The target is parafibromin from Neoptera, possibly a single domain of the protein. The site combines a hydrophobic stretch near the N-terminus, a threonine-bearing loop, and a tryptophan with a lysine close by.

Target sequence: SFLLYFLGLKNAPLNKRVISQNIHKRTSRTPIIIIPAATTSLITMINVKDILQDLKFVSNEEKKKEGFTRDNEVLIQRKKSNMTVPYRVIDNPQKLTQQDWSRVVAVFVMGPAWQFKGWPWDGNPVEIFSKICAFHLRFNEMKLDNNVGKWSVTLLNLSQTKRHLDRAVLMTFWETLDKYMLKNKPDLRF

Starting minibinder, 64 residues: MKEFTPEVQRAATEAQQEAVHDINMAVLNEDPDALERAVREGRKYYTDEDLAVIAEYFEREYFA

In silico complex, binder last:
Amino acid sequence: SFLLYFLGLKNAPLNKRVISQNIHKRTSRTPIIIIPAATTSLITMINVKDILQDLKFVSNEEKKKEGFTRDNEVLIQRKKSNMTVPYRVIDNPQKLTQQDWSRVVAVFVMGPAWQFKGWPWDGNPVEIFSKICAFHLRFNEMKLDNNVGKWSVTLLNLSQTKRHLDRAVLMTFWETLDKYMLKNKPDLRF
Amino acid sequence: MKEFTPEVQRAATEAQQEAVHDINMAVLNEDPDALERAVREGRKYYTDEDLAVIAEYFEREYFA
Repeated sequence: SFLLYFLGLKNAPLNKRVISQNIHKRTSRTPIIIIPAATTSLITMINVKDILQDLKFVSNEEKKKEGFTRDNEVLIQRKKSNMTVPYRVIDNPQKLTQQDWSRVVAVFVMGPAWQFKGWPWDGNPVEIFSKICAFHLRFNEMKLDNNVGKWSVTLLNLSQTKRHLDRAVLMTFWETLDKYMLKNKPDLRF
Repeated sequence: MKEFTPEVQRAATEAQQEAVHDINMAVLNEDPDALERAVREGRKYYTDEDLAVIAEYFEREYFA
């Protein structure tokens, strides 16, 4: 089985690590957005472009039925009045260097504190959210996670019965992020 | 368990969800040591058969 394969036979993906380091040169100042890796998250690597670039909520399940699959990173082309600004989306922050973390401008929060295990600042949500703009996407008909209610997180509340308002709700993400970056990330501001 | 569906995932307790998260990240990172540790902790909540189903679910999600 898969478990026996991983536990007993293949211990060192060293060649993959070396190859990966050589393939991608990350000298860009492109801001980074982190989303959850969890398949039960409303926002995933499969639908993030629809949600953040096109301002349209499309479920992960619907995108999979259309044949879309996960990429290790997604580039969002954010259209501003007279320019387009790229944002890099990832769901696996374990490999980020300290320099990469300085370019992380936004995180999407699921709720459980274990989401931040292994992150900088000892995974402390209060410390993380003081450095990075935090968001939580939800349908407002669902129960709000207790941690999210306590934390400094911007809620993006969709309504299952008011889907005509989705675009305005999702636009709030960009409005909030722009204000945050203007104040806190002047070196990355476009 | 037959399938590790989103419904099964949402019904899990917080302790089960953390165990699942550790397996998820270990599979995503292709880290066999992390997977071994996650499976050991996961045995508190899941049978070995269930743990195999969970790990195979994430493998399909990331590497199918």

All structures and binding effects here are computed, and would need experiments to confirm them. Each variant is built on the best design so far and compared with it, and replacements carry forward only where noted.

Q17K makes predicted binding much weaker. The binder's Gln17, in helix 2, lies against target Trp114. Lysine adds length and positive charge, but the variant has no reliable pose, so the cause is unclear.

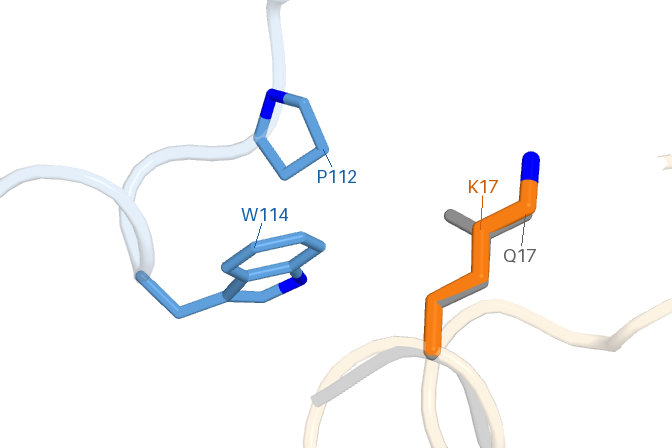
Q17K laid onto the earlier pose near target Pro112 and Trp114, with the old side chain gray, the new one orange and target residues blue. Dashes in these pictures mark polar contacts in a single prediction; a bond that most other predictions lack is treated as absent in the text.

E30L/P32S/Y57Q is far inferior by the score. In the binder, loop residue Glu30 grazes target Lys16, Pro32 in helix 3 rests on target Phe6, and Tyr57 in helix 4 packs and hydrogen-bonds with target Thr39. Losing two rings may cost packing, but no dependable pose emerges and no replacement can be singled out.

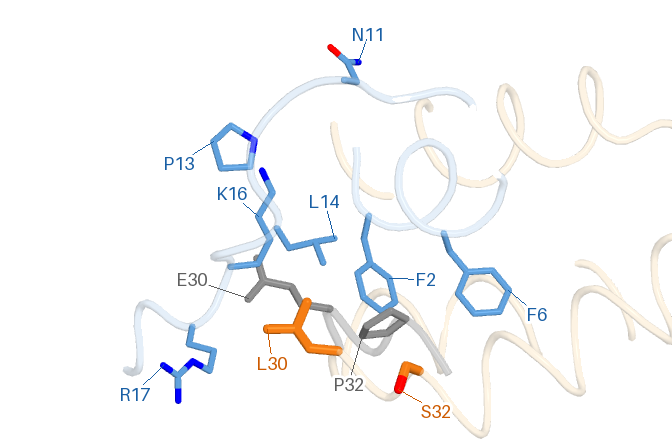
E30L/P32S near target Phe2, Phe6 and Lys16.

With E61S, predicted binding is much weaker. The binder's Glu61, in helix 4, leans on target Thr39 and forms a salt bridge with target Lys64. Serine is short and neutral, which plausibly explains why the binder finds no clear placement.

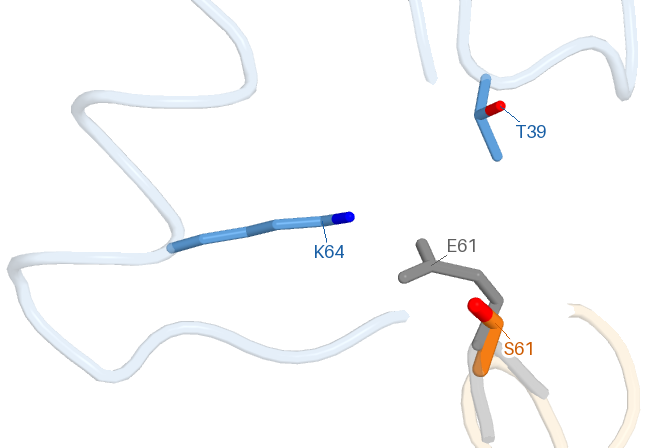
E61S laid onto the earlier pose beside target Thr39 and Lys64.

P6E also gives much weaker predicted binding. The binder's Pro6, in helix 1, only brushes target Thr40. Glutamate puts a negative charge near the target's own Glu61, so repulsion is a likely cause. Binder Pro32 also leaves target Phe6.

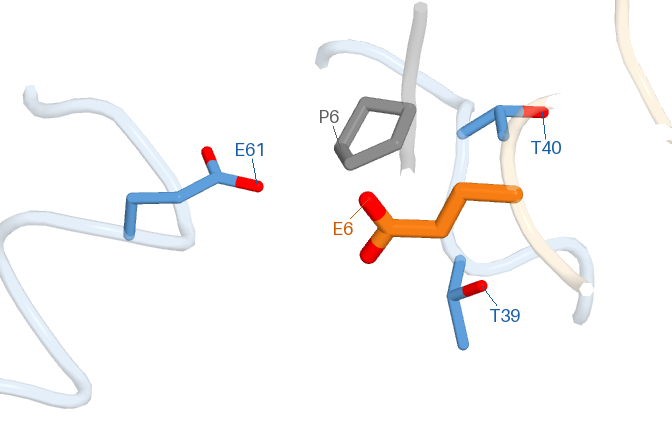
P6E near target Thr39, Thr40 and Glu61.

A55Y is inferior by the score, and by a wide margin. The binder's Ala55, in helix 4, skims target Leu3, while tyrosine finds no lasting contact and the pose shifts, perhaps to accommodate its bulk. Target Thr39 loses its hydrogen bond with binder Tyr57 and its packing with binder Glu61. New contacts from binder Pro6 and Asn24 apparently do not compensate.

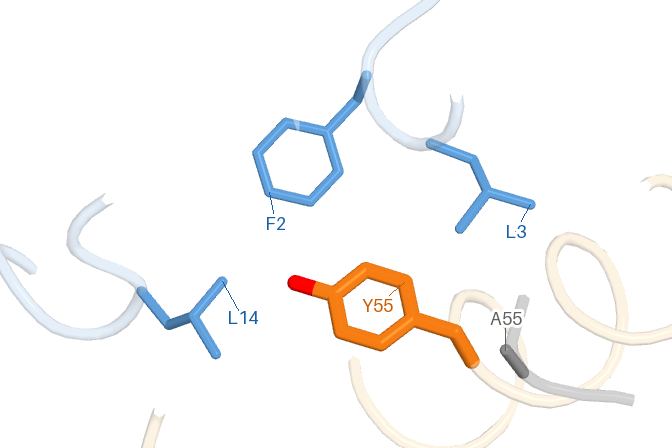
A55Y near target Phe2, Leu3 and Leu14.

Predicted binding becomes much weaker with E18N. The binder's Glu18, in helix 2, both lies against target Trp114 and pairs with target Lys117. Asparagine has less reach and no charge, so it probably serves neither role, and the pose becomes uncertain.

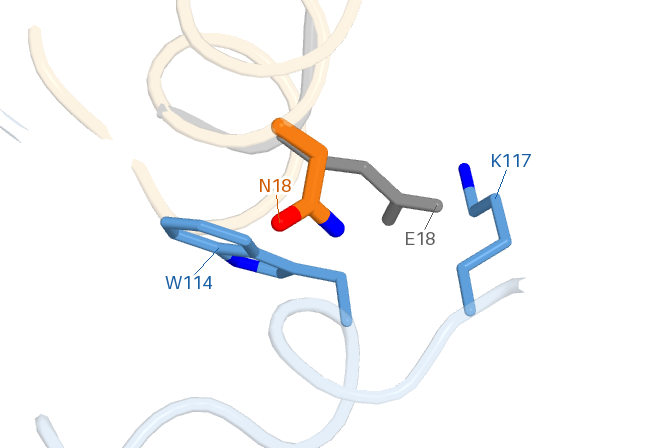
E18N laid onto the earlier pose beside target Trp114 and Lys117.

Y57H leaves the score about level, and Tyr57 stays. The smaller histidine gives up the hydrogen bond to target Thr39 and hardly reaches it, and binder Glu61 stops packing there too. As possible compensation, binder Pro6 meets Thr39 and binder Asn24 hydrogen-bonds to the backbone of target Ala37.

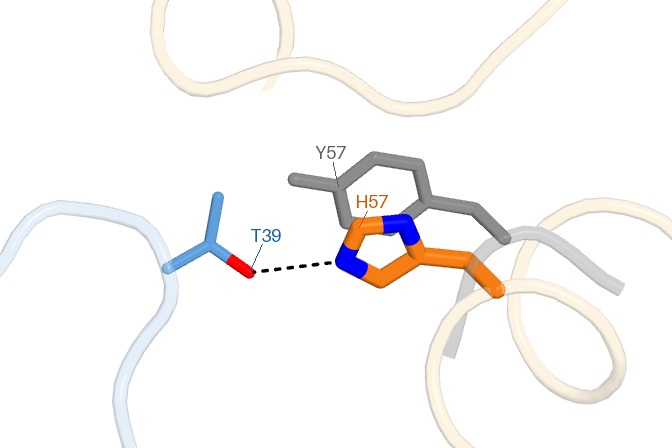
Y57H beside target Thr39.

Q9N/N29Q/A55D is far inferior by the score. The binder's Gln9, in helix 1, hydrogen-bonds to target Thr39, and its Asn29, in helix 2, to target Asn92 and Gln94. Both amides change length, while aspartate brings charge toward target Leu3. With no trustworthy pose, these effects cannot be separated.

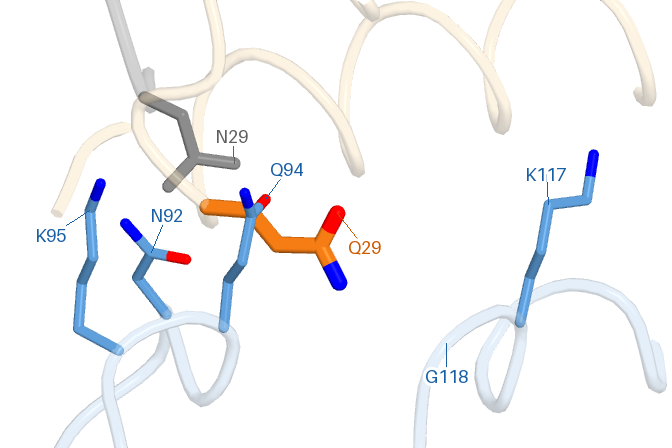
N29Q laid onto the earlier pose near target Asn92, Gln94 and Lys95.

For E18M, predicted binding is weaker. Methionine still covers target Trp114 but cannot form the salt bridge to target Lys117, and the pose shifts. The setback is milder than with asparagine, which suggests that both packing and charge count here.

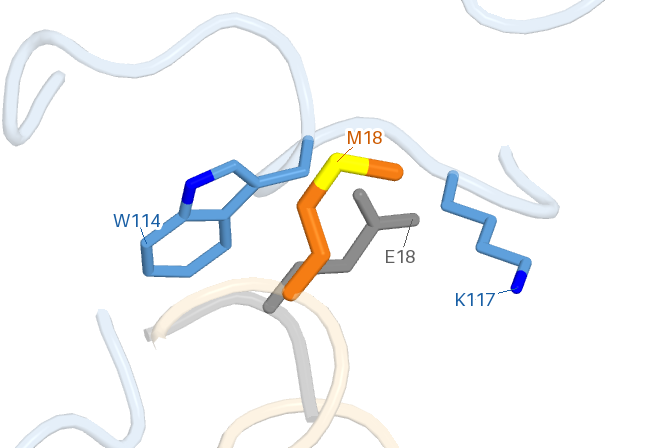
E18M beside target Trp114 and Lys117.

P6I/E59H is superior by the score and becomes the best design so far. Isoleucine packs against target Thr39 and Thr40, whose methyl groups suit a nonpolar neighbor. In helix 4, binder Glu59 had rested on target Phe2, whereas histidine only grazes target Lys10. The added packing is a plausible explanation, but the pose shifts and neither replacement is tested alone. Binder Pro32 again leaves target Phe6, so that contact seems dispensable.

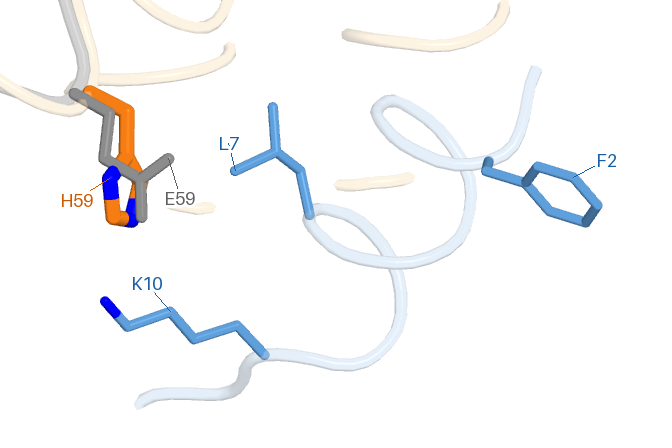
E59H near target Phe2, Leu7 and Lys10.

V39I/F58M makes predicted binding weaker. Binder position 39, in helix 3, has no lasting target contact with either side chain, and position 58, in helix 4, only skims target Thr39 with either. Binder Tyr57 loses its hydrogen bond to Thr39, hinting at an indirect effect through the binder's own packing.

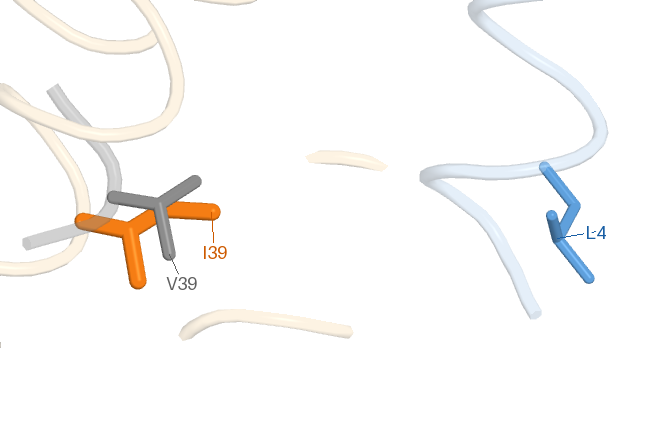
V39I near target Leu4.

With Y62F, predicted binding is stronger, and the replacement carries forward. Removing the hydroxyl from this helix 4 residue costs a hydrogen bond to the backbone of target Ala37, but the ring stays against target Arg70 and binder Phe58 now packs on target Thr39. The ring seems to be the useful part, perhaps settling better without a polar group to satisfy.

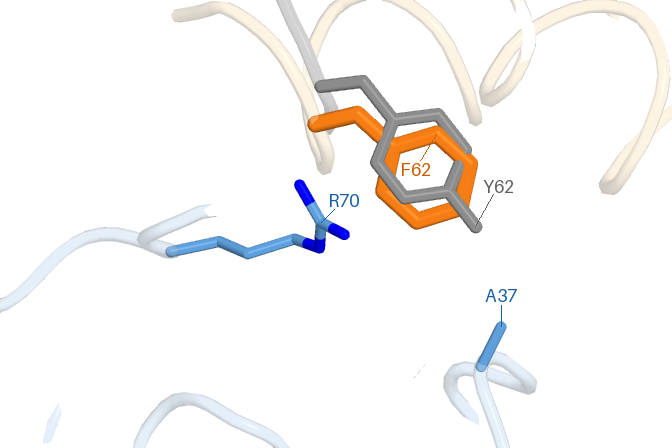
Y62F beside target Ala37 and Arg70.

Q17K, now on the updated design, is far inferior by the score. Glutamine's contact with target Trp114 again gives way to an unresolved pose, so the changes in helices 1 and 4 do not make lysine acceptable.

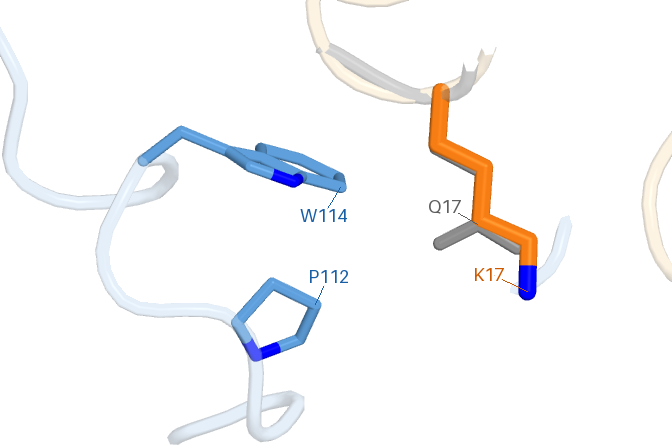
Q17K laid onto the earlier pose near target Pro112 and Trp114.

Predicted binding is much weaker for E14W/E30T/E56I. In helix 2, tryptophan packs against target Trp114, which binder Glu14 only brushed. Binder position 30 has no lasting contact before or after, and isoleucine in helix 4 loses Glu56's contact with target Phe2. Three negative charges also disappear, and the contacts alone do not explain so large a drop.

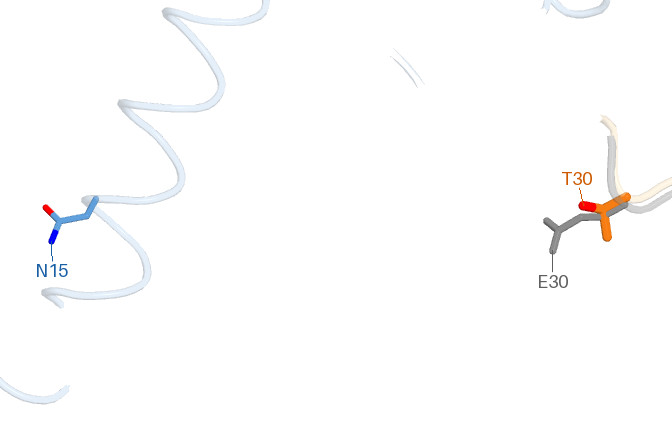
E30T near target Asn15.

E18T/H21N is far inferior by the score. Threonine loses the salt bridge to target Lys117 and scarcely reaches target Trp114. Asparagine, a turn further along helix 2, still contacts Trp114 but lacks histidine's ring, and binder Ile6 slips off target Thr39. The result fits the earlier losses at position 18, though H21N may contribute.

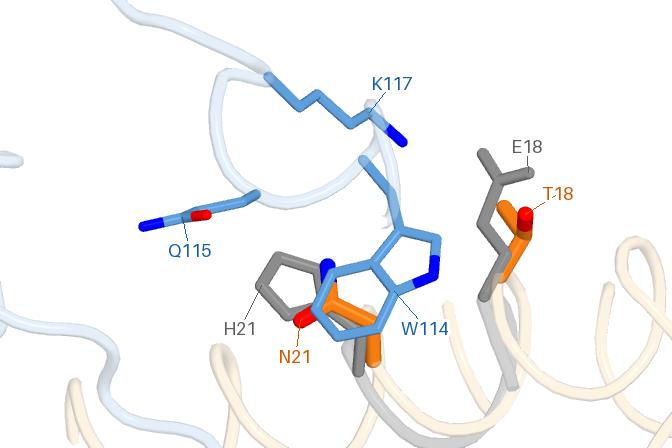
E18T/H21N near target Trp114, Gln115 and Lys117.

I6L/E18Q gives much weaker predicted binding, with no convincing pose. Leucine changes the branching of the side chain that meets target Thr39 and Thr40. Glutamine keeps glutamate's length but drops the charge that pairs with target Lys117. That loss is the natural suspect, but leucine cannot be cleared.

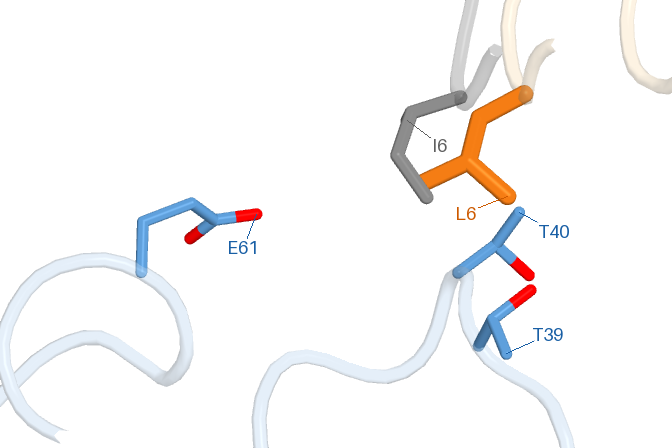
I6L near target Thr39, Thr40 and Glu61.

Q17K/N29G/A52S is superior by the score, and all three carry forward. Lysine now lies against target Trp114, as its long aliphatic stem allows. Glycine gives up the hydrogen bonds to target Asn92 and Gln94, and serine in helix 4 loosens alanine's contact with target Leu3. Meanwhile, binder Met25 packs against Gln94 and hydrogen-bonds to it through its own backbone, and binder Leu28 reaches target Asp91. Glycine may let helix 2 sit closer, though no replacement can take the credit alone. Since Q17K by itself twice fared badly, its effect appears to depend on its companions.

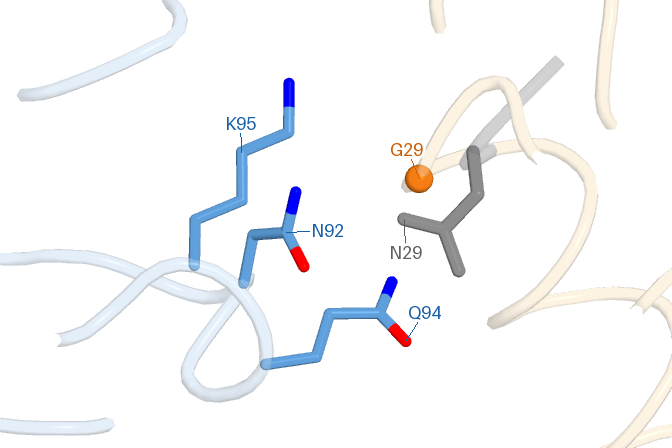
N29G near target Asn92, Gln94 and Lys95.

With R10L/H21F, predicted binding is essentially unchanged, and neither replacement is kept. Leucine in helix 1 packs on target Thr40, which binder Arg10 only grazes by this stage. Phenylalanine keeps histidine's contact with target Trp114 and adds target Met110 and Gln115. The contacts do not explain why this extra packing brings no gain.

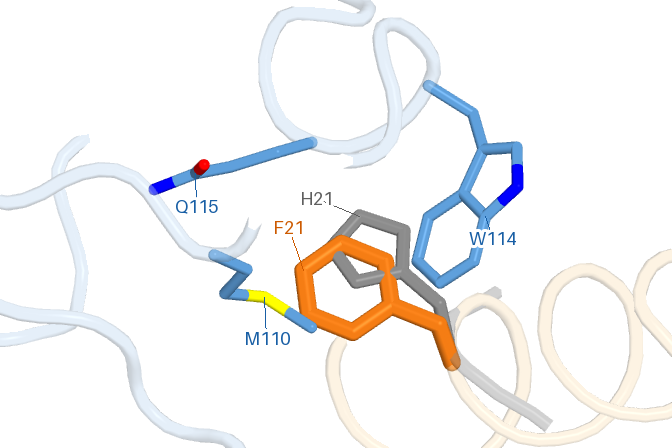
H21F near target Met110, Trp114 and Gln115.

The best design overall carries P6I/Q17K/N29G/A52S/E59H/Y62F. It is far superior to the start by the score, and its interface is predicted with confidence.

Final sequence: MKEFTIEVQRAATEAQKEAVHDINMAVLGEDPDALERAVREGRKYYTDEDLSVIAEYFHREFFA

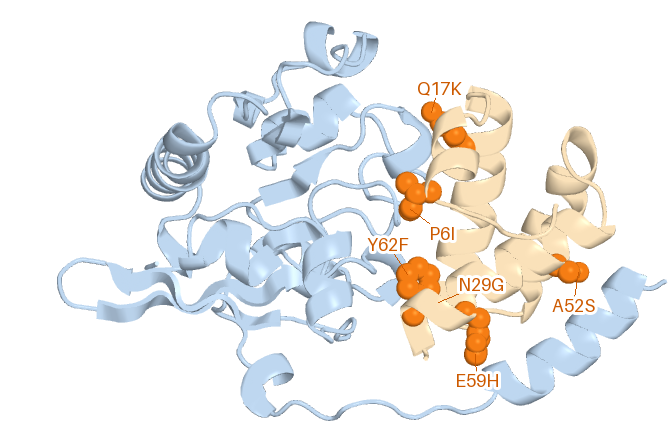
The final complex, with the target pale blue, the binder pale orange and side chains that differ from the start as orange spheres.

The predictions favor a binder that holds two main areas. At target Trp114 and Lys117, helix 2 supplies packing from Lys17, Glu18 and His21, and salt bridges from Glu18 and Asp22. Glutamate at binder position 18 has the clearest support, since every variant that replaces it scores worse. At target Thr39 and Thr40, the favored arrangement is nonpolar Ile6 alongside hydrogen bonds from Gln9 and Tyr57, although histidine is tolerated at 57. Binder Glu61 adds a long, acidic side chain that reaches target Lys64.

Around these areas, the predictions favor phenylalanine over tyrosine at binder position 62, against target Arg70. The best design also sets Met25 and Leu28 against target Asp91, Asn92 and Gln94, with glycine at 29, while its Val39 and Glu56 meet target Leu3 and Phe6.

The changes to avoid, by these predictions, are neutral side chains at binder position 18, serine at 61, negative charge at 6, a bulky ring at 55, and lysine at 17 without its accompanying replacements.